The target was the glutathione-dependent formaldehyde-activating enzyme of Vibrio ruber.

Target sequence: MSHFQGSCLCHSVRYELVGELQKFFLCHCQRCRKETGSAHAANLFIKPTTFDWRSGADLVKTYHHPDSRYVKSFCQNCGSAVPSVIDHTMIVLPAGSLDSDLPLTPDANIFTDSQANWSKHSGSLPSFAQLPE

Starting nanobody, numbered sequentially along the chain: QVKLEESGGGLVQAGGSLRLSCAASGSTLFIFTVGWFRQAPGKEREFVADINWKDGSTYYADSVKGRFTIYRDNYKNTVYLQMNSLKPEDTAVYYCNAEVFADYEYYWGQGTQVTVSS

Modelled complex:
């Protein structure tokens, strides 16, 4: 059992989740790229024991993608992703929304056949601790 | 992807029993749950039961609690639905369903007919 705490960008939505982490994936599919505006989503798949909106539940909006079980929950004030309830047994938690400094490591990159061409070779890019000089 | 094959349907008298099987193949390490839905003629497909692939925890629709048992073979990628005390209202086509981590497509089997005569 792990304890997950997080919030949206504007801090109006805050959540608490107790559960068992099942998988942590970096997903490169087109759906995940469109919904994040990024190379991939970073999602924790958690079997919940308890889930609670500590604040801002009335600001959470949920998009249900047609003809699929995909849902995306976000703060309607700032737009940032918050956990989505898929069904009675699964919560999908965007890793970037975590406030806790948990020792998490992704299990895999998945759907890399659909990855954006511009995100290939990102591991070979120069790295700077802050803005480059 | 995941492929599902059902078997075990048939004709049975009210009060009888049947065991359905669902064999999963393909990307089975990514399965989150396997479960059963059913559809009677002229009705919408309804949830029956499911089982978590990792820890074996189960969940049942109220209409089948105490009569149906879902379980997994630990050595095979096969899920069973033991159906006891069958009623005519259990008559339907039963479909196996898989939920896969991060793949939100519906994975269905072909369906197997269960007919319960009074």

All structures and effects on binding described here were computed predictions, not measurements.

## Candidate 1: Y104W

Tyr104, in the binder's CDR3, packed against target Arg69 and Tyr70 and formed a backbone-to-backbone hydrogen bond with Arg69. Compared with the starting design, the binder carrying Y104W showed essentially no change in predicted affinity. Tryptophan kept these contacts and also reached target Ile86, so the larger ring apparently fitted without adding much. The starting design remained the incumbent.

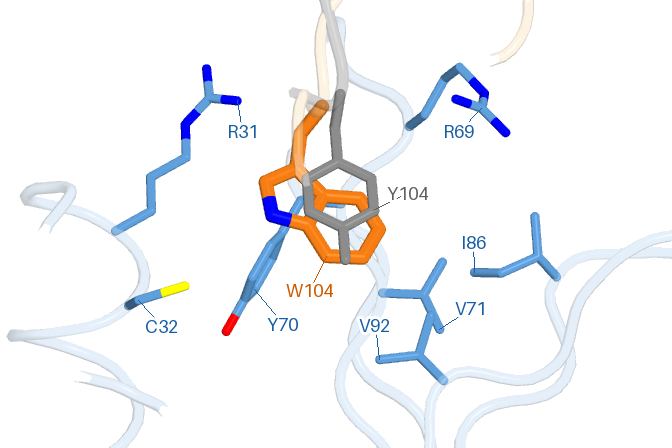
Y104W near target Arg69, Tyr70 and Ile86, with the old side chain in gray, the new one in orange and target residues in blue. Each close-up shows one of several predicted models, with close polar atoms joined by dashes; the discussion ignores those that don't recur across predictions.

## Candidate 2: S57W and D103L

CDR2 Ser57 hydrogen-bonded to target Lys47, and CDR3 Asp103 rested against target Phe111. Modelled binding with S57W and D103L worsened, and both were dropped. The complex could not be placed reliably, leaving the new contacts unknown. Replacing small polar residues with bulkier hydrophobic ones may have been costly at either site.

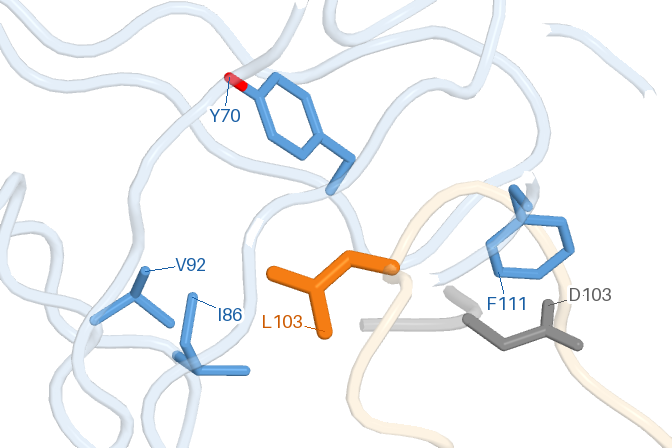
D103L beside target Tyr70, Ile86, Val92 and Phe111.

## Candidate 3: N52L and Y104F

CDR2 Asn52 only grazed target Gln22 and Lys47, while binder Tyr104 lay against target Arg69 and Tyr70. The predicted consequence of N52L and Y104F was preserved binding, and the incumbent stayed. Leucine packed against target Lys47 and Thr89, which binder Tyr59 now also touched. Phenylalanine kept the tyrosine's contacts and added target Phe45 and Val92, suggesting that the hydroxyl was dispensable.

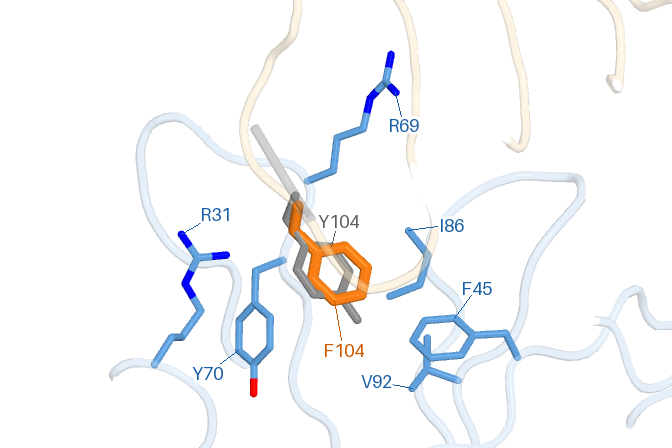
Y104F among target Phe45, Arg69, Tyr70 and Val92.

## Candidate 4: A102I and Y106N

In CDR3, Ala102 touched target Phe45, and Tyr106 lay against target Ser68 and Arg69. Introduced into the binder, A102I and Y106N compromised the predicted affinity, and neither was kept. No dependable binding geometry emerged. Crowding by the branched isoleucine and loss of the aromatic surface were both possible causes.

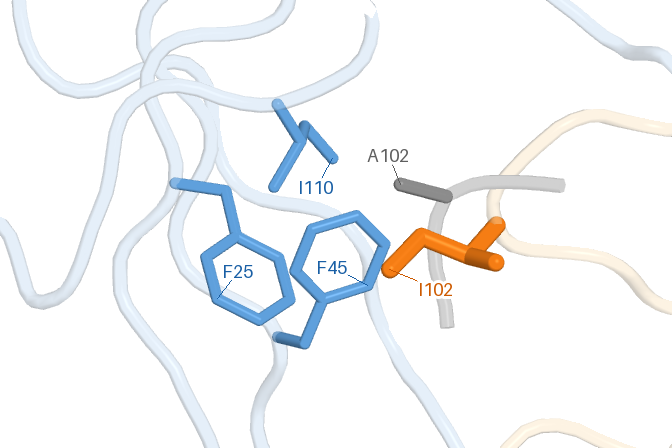
A102I near target Phe25, Phe45 and Ile110.

## Candidate 5: N52H and Y106W

Binder Asn52 sat at the edge of target Gln22 and Lys47, and binder Tyr106 covered target Ser68 and Arg69. N52H and Y106W were predicted to improve binding, and this candidate became the incumbent. Histidine hydrogen-bonded to Gln22 and packed against Lys47, while tryptophan kept the tyrosine's partners. Binder Phe101 lost contact with target Phe25. The gain may have come from the new hydrogen bond, the broader ring at 106, or both.

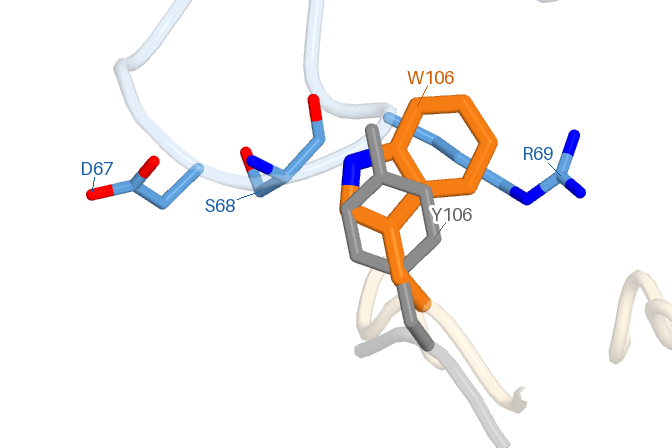
Y106W against target Asp67, Ser68 and Arg69.

## Candidate 6: D103I

In the new incumbent, Asp103 made only slight contact with target Phe111. The modelled interface after D103I was far less stable, and the swap was rejected. As in the candidate containing D103L, no reliable complex was obtained. The aspartate's meagre contact could not explain so large a loss; a small polar residue may have helped CDR3 hold its shape or face solvent.

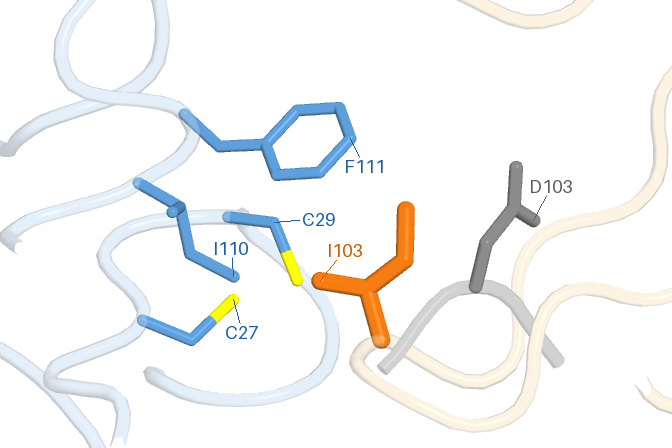
D103I near target Cys27, Cys29, Ile110 and Phe111.

## Candidate 7: H52Y and K54R

Binder His52 hydrogen-bonded to target Gln22 and leaned on Lys47, while nearby CDR2 Lys54 skimmed target Glu20 and Gln22. Compared with the incumbent, the binder carrying H52Y and K54R showed about the same predicted affinity and did not replace it. Tyrosine packed against target Lys47 and Thr89 and hydrogen-bonded to the Thr89 backbone, perhaps making up for the lost bond to Gln22. Arginine merely brushed Gln22.

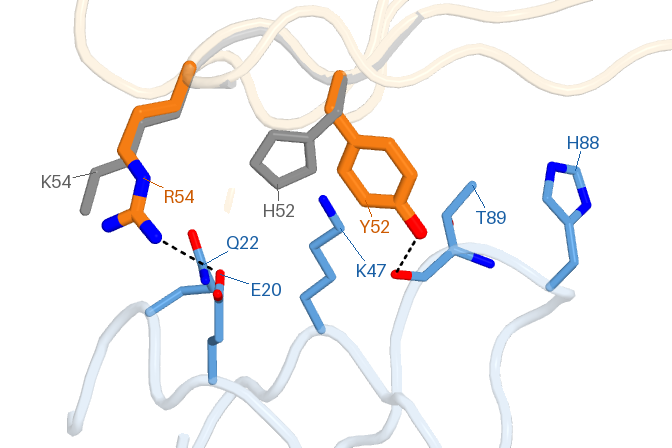
H52Y and K54R near target Glu20, Gln22, Lys47 and Thr89.

## Candidate 8: F32N

CDR1 Phe32 packed against target Gln22, Thr89 and Met90. Predicted binding with F32N improved greatly, making this candidate the incumbent. Asparagine gave up that packing and hydrogen-bonded to Thr89. This partly polar patch seemed better served by a compact hydrogen-bonding group than by a large nonpolar ring.

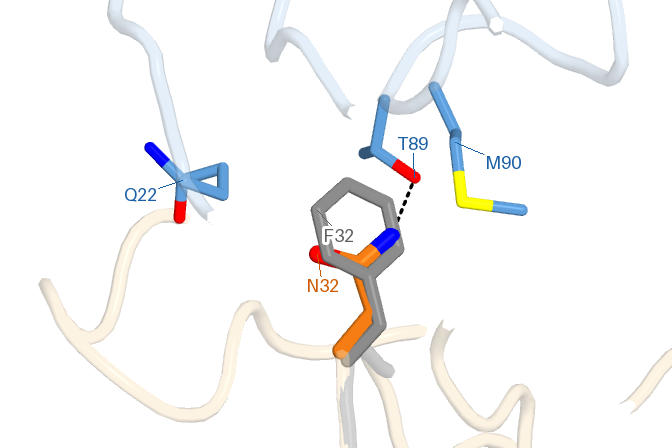
F32N beside target Gln22, Thr89 and Met90.

## Candidate 9: T33S

CDR1 Thr33 also rested on target Thr89. The computed consequence of T33S was preserved binding, and threonine was retained. Serine scarcely reached Thr89, while binder Asp55 gained packing against target Lys47. The threonine's methyl group apparently contributed little.

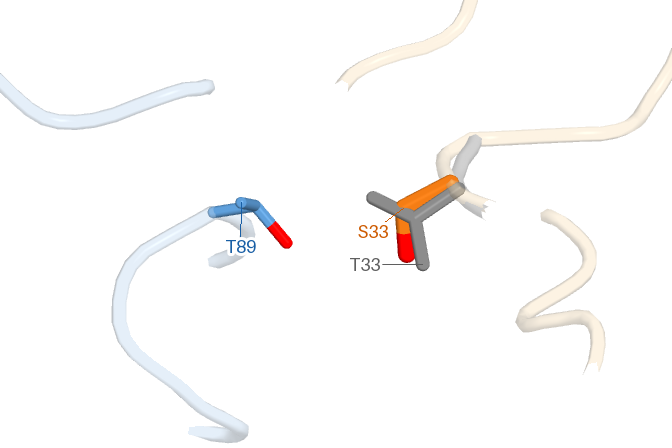
T33S next to target Thr89.

## Candidate 10: A102M and W106L

Binder Ala102 now touched target Phe25 and Phe45, and binder Trp106 lay against target Ser68 and Arg69. Together, A102M and W106L severely compromised the predicted affinity and were discarded. Methionine extended to target Cys27, Asn43 and Ile110, and leucine added target Asp67, but binder Tyr104 no longer packed against Arg69. The wider contacts may have come at the price of displacing CDR3. Like candidate 4, this one both enlarged residue 102 and removed the ring at 106, so the two effects could not be separated.

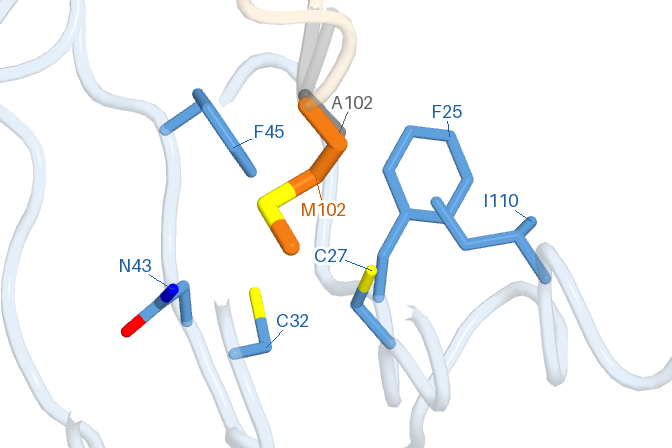
A102M among target Phe25, Cys27, Asn43, Phe45 and Ile110.

## Candidate 11: F30L

CDR1 Phe30 packed against target Phe25. F30L probably made no difference to binding, according to the prediction, and the incumbent stood. Leucine made only glancing contact with Phe25, which suggested that the aromatic pairing carried little of the interface.

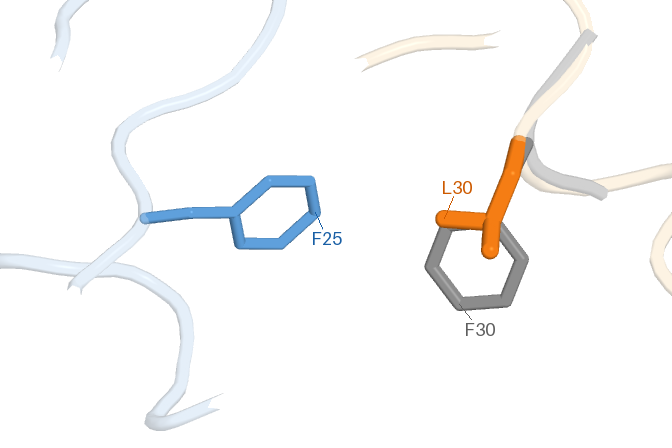
F30L beside target Phe25.

## Candidate 12: F30I and W106R

Binder Phe30 met target Phe25, and binder Trp106 covered target Ser68 and Arg69. The modelled interface after F30I and W106R was less stable, so neither swap was kept. Isoleucine only grazed Phe25, and the new arginine lay against Arg69, bringing positive charges together. Binder Asn97 and the Tyr104 backbone lost their hydrogen bonds to Arg69, and binder Ala102 lost contact with target Phe45. Repulsion was the likelier cause, since F30L had been tolerated, although neither swap was tested alone.

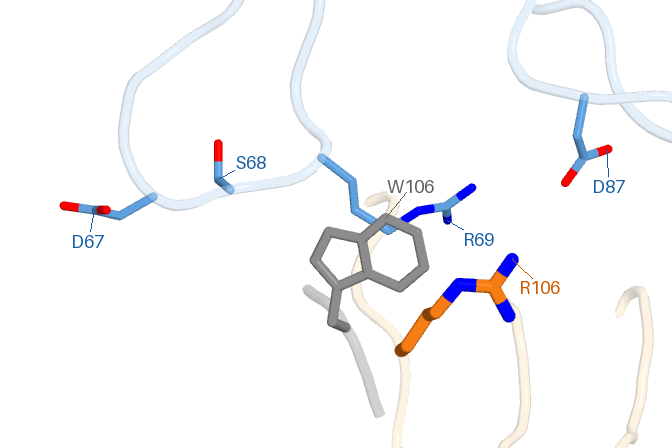
W106R near target Asp67, Ser68, Arg69 and Asp87.

## Candidate 13: D50T

Asp50, in the binder's CDR2, hydrogen-bonded to target His88. Compared with the incumbent, the binder carrying D50T showed a loss of predicted affinity and was set aside. Threonine found no lasting partner, and the hydrogen bond between binder Asn97 and target Arg69 also disappeared. Engaging His88 presumably depended on the carboxylate's reach and strength as an acceptor.

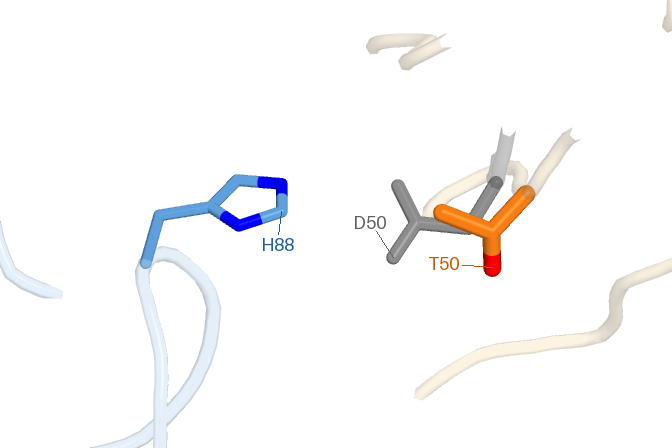
D50T near target His88.

## Candidate 14: H52T

Binder His52 hydrogen-bonded to target Gln22 and packed against Lys47. Computed binding with H52T worsened, and histidine stayed. Threonine only brushed target Lys47 and Thr89, although binder Phe30 gained contact with target Lys23. It was probably too short to cover Lys47 as histidine, leucine and tyrosine had done.

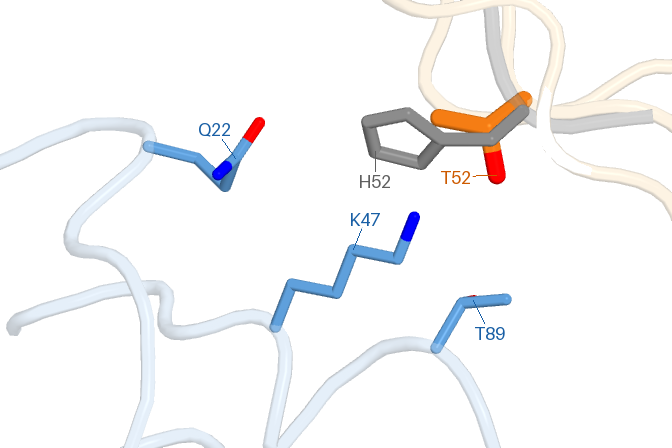
H52T near target Gln22, Lys47 and Thr89.

## Candidate 15: T33H and K54R

Binder Thr33 rested on target Thr89, and binder Lys54 lightly touched target Glu20 and Gln22. The predicted consequence of T33H and K54R was greatly weakened binding, and both were rejected. Histidine made marginal contact with target Asp87 and Thr89, arginine skimmed Gln22, and binder Glu99 lost its hydrogen bond to Thr89. Because K54R had been tolerated alongside H52Y, suspicion fell on the histidine, which may have crowded a site that accepted threonine or serine.

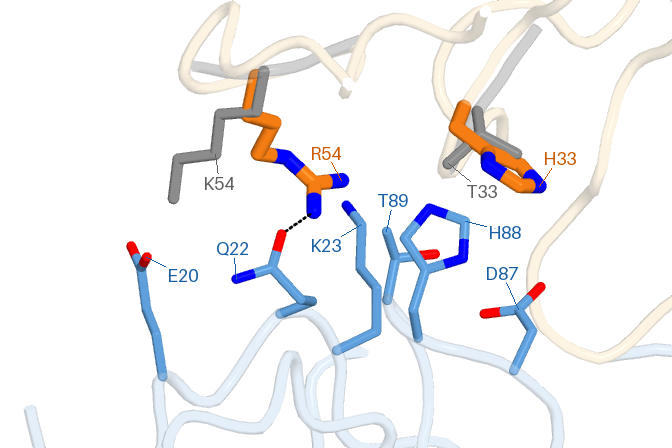
T33H and K54R near target Glu20, Gln22, Asp87 and Thr89.

## Candidate 16: E99D

CDR3 Glu99 formed a salt bridge with target Arg69, packed against Arg69 and Met90, and hydrogen-bonded to Thr89, while lying near the like-charged target Asp87. Introduced into the binder, E99D compromised the predicted affinity and was not kept. Aspartate retained its contacts with Arg69 but no longer reached Thr89 or Met90. Binder Asn32 gained contact with Met90, while binder Asn97 lost its bond to Arg69. Charge alone seemed insufficient without the length to span the site.

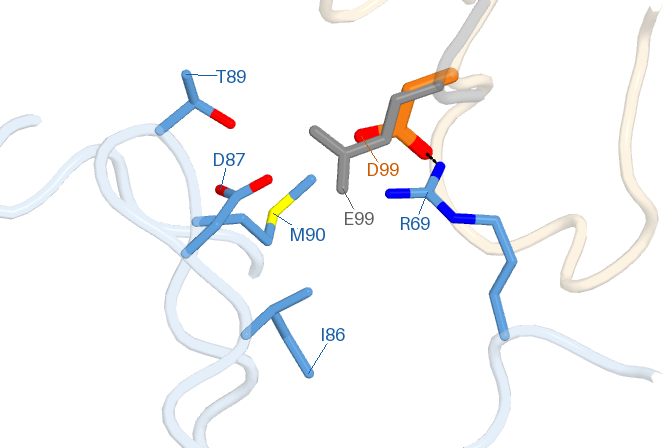
E99D among target Arg69, Asp87, Thr89 and Met90.

## Candidate 17: F30L and F101I

Binder Phe30 lay against target Phe25, and CDR3 Phe101 packed against target Gln22, Lys23, Phe45 and Met90. F30L and F101I were predicted to improve binding, and both were adopted. Leucine packed against Lys23 and Phe25, isoleucine exchanged Gln22 for Phe25 while keeping the other contacts, and binder Asn32 reached Met90. Since F30L alone had been neutral, the gain pointed to F101I, by itself or in concert with the leucine. The smaller side chains may have fitted more closely around Phe25.

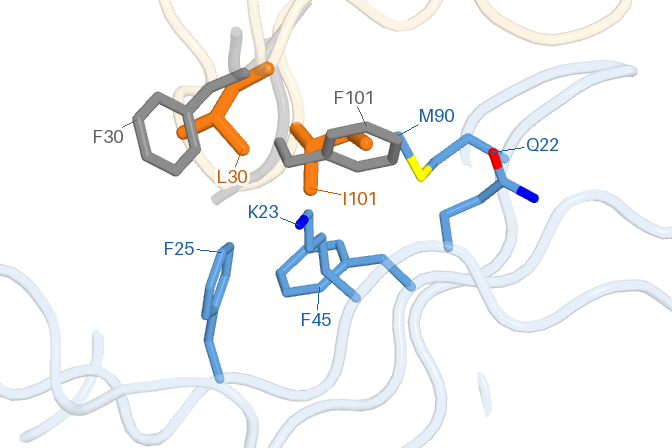
F30L and F101I beside target Gln22, Lys23, Phe25, Phe45 and Met90.

## The final design and the target's preferences

Candidate 17 was the best design overall. It carried F30L, F32N, N52H, F101I and Y106W, had a confidently modelled interface, and was predicted to bind far better than the starting nanobody.

Final sequence: QVKLEESGGGLVQAGGSLRLSCAASGSTLLINTVGWFRQAPGKEREFVADIHWKDGSTYYADSVKGRFTIYRDNYKNTVYLQMNSLKPEDTAVYYCNAEVIADYEWYWGQGTQVTVSS

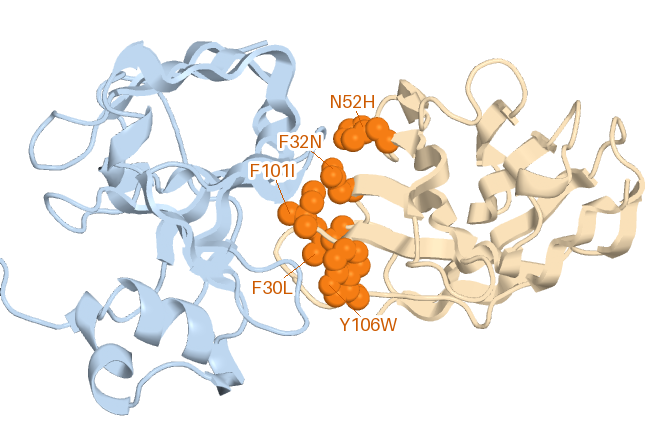
The final complex, with the target in pale blue, the binder in pale orange and side chains that differ from the start as orange spheres.

Around target Arg69, the predictions favored glutamate at binder position 99, a hydrogen bond from Asn97, and aromatic rings at 104 and 106, with tyrosine, phenylalanine and tryptophan all accepted at 104. At target His88 and Thr89, they favored aspartate at binder position 50, asparagine at 32 and a small residue at 33. Target Lys47 was best served by histidine or another sizeable side chain at 52, with binder Asp55 and Ser57 as polar partners. The hydrophobic patch of target Phe25, Phe45 and Met90 suited isoleucine at 101, flanked by leucine at 30 and alanine at 102.

The predictions argued against isoleucine in place of binder Asp103, shortening Glu99, and threonine at 50 or 52. Less certainly, because these swaps were made in pairs, they also disfavored bulk at 33 or 102 and loss of the ring at 106, including its replacement by a positive charge beside target Arg69.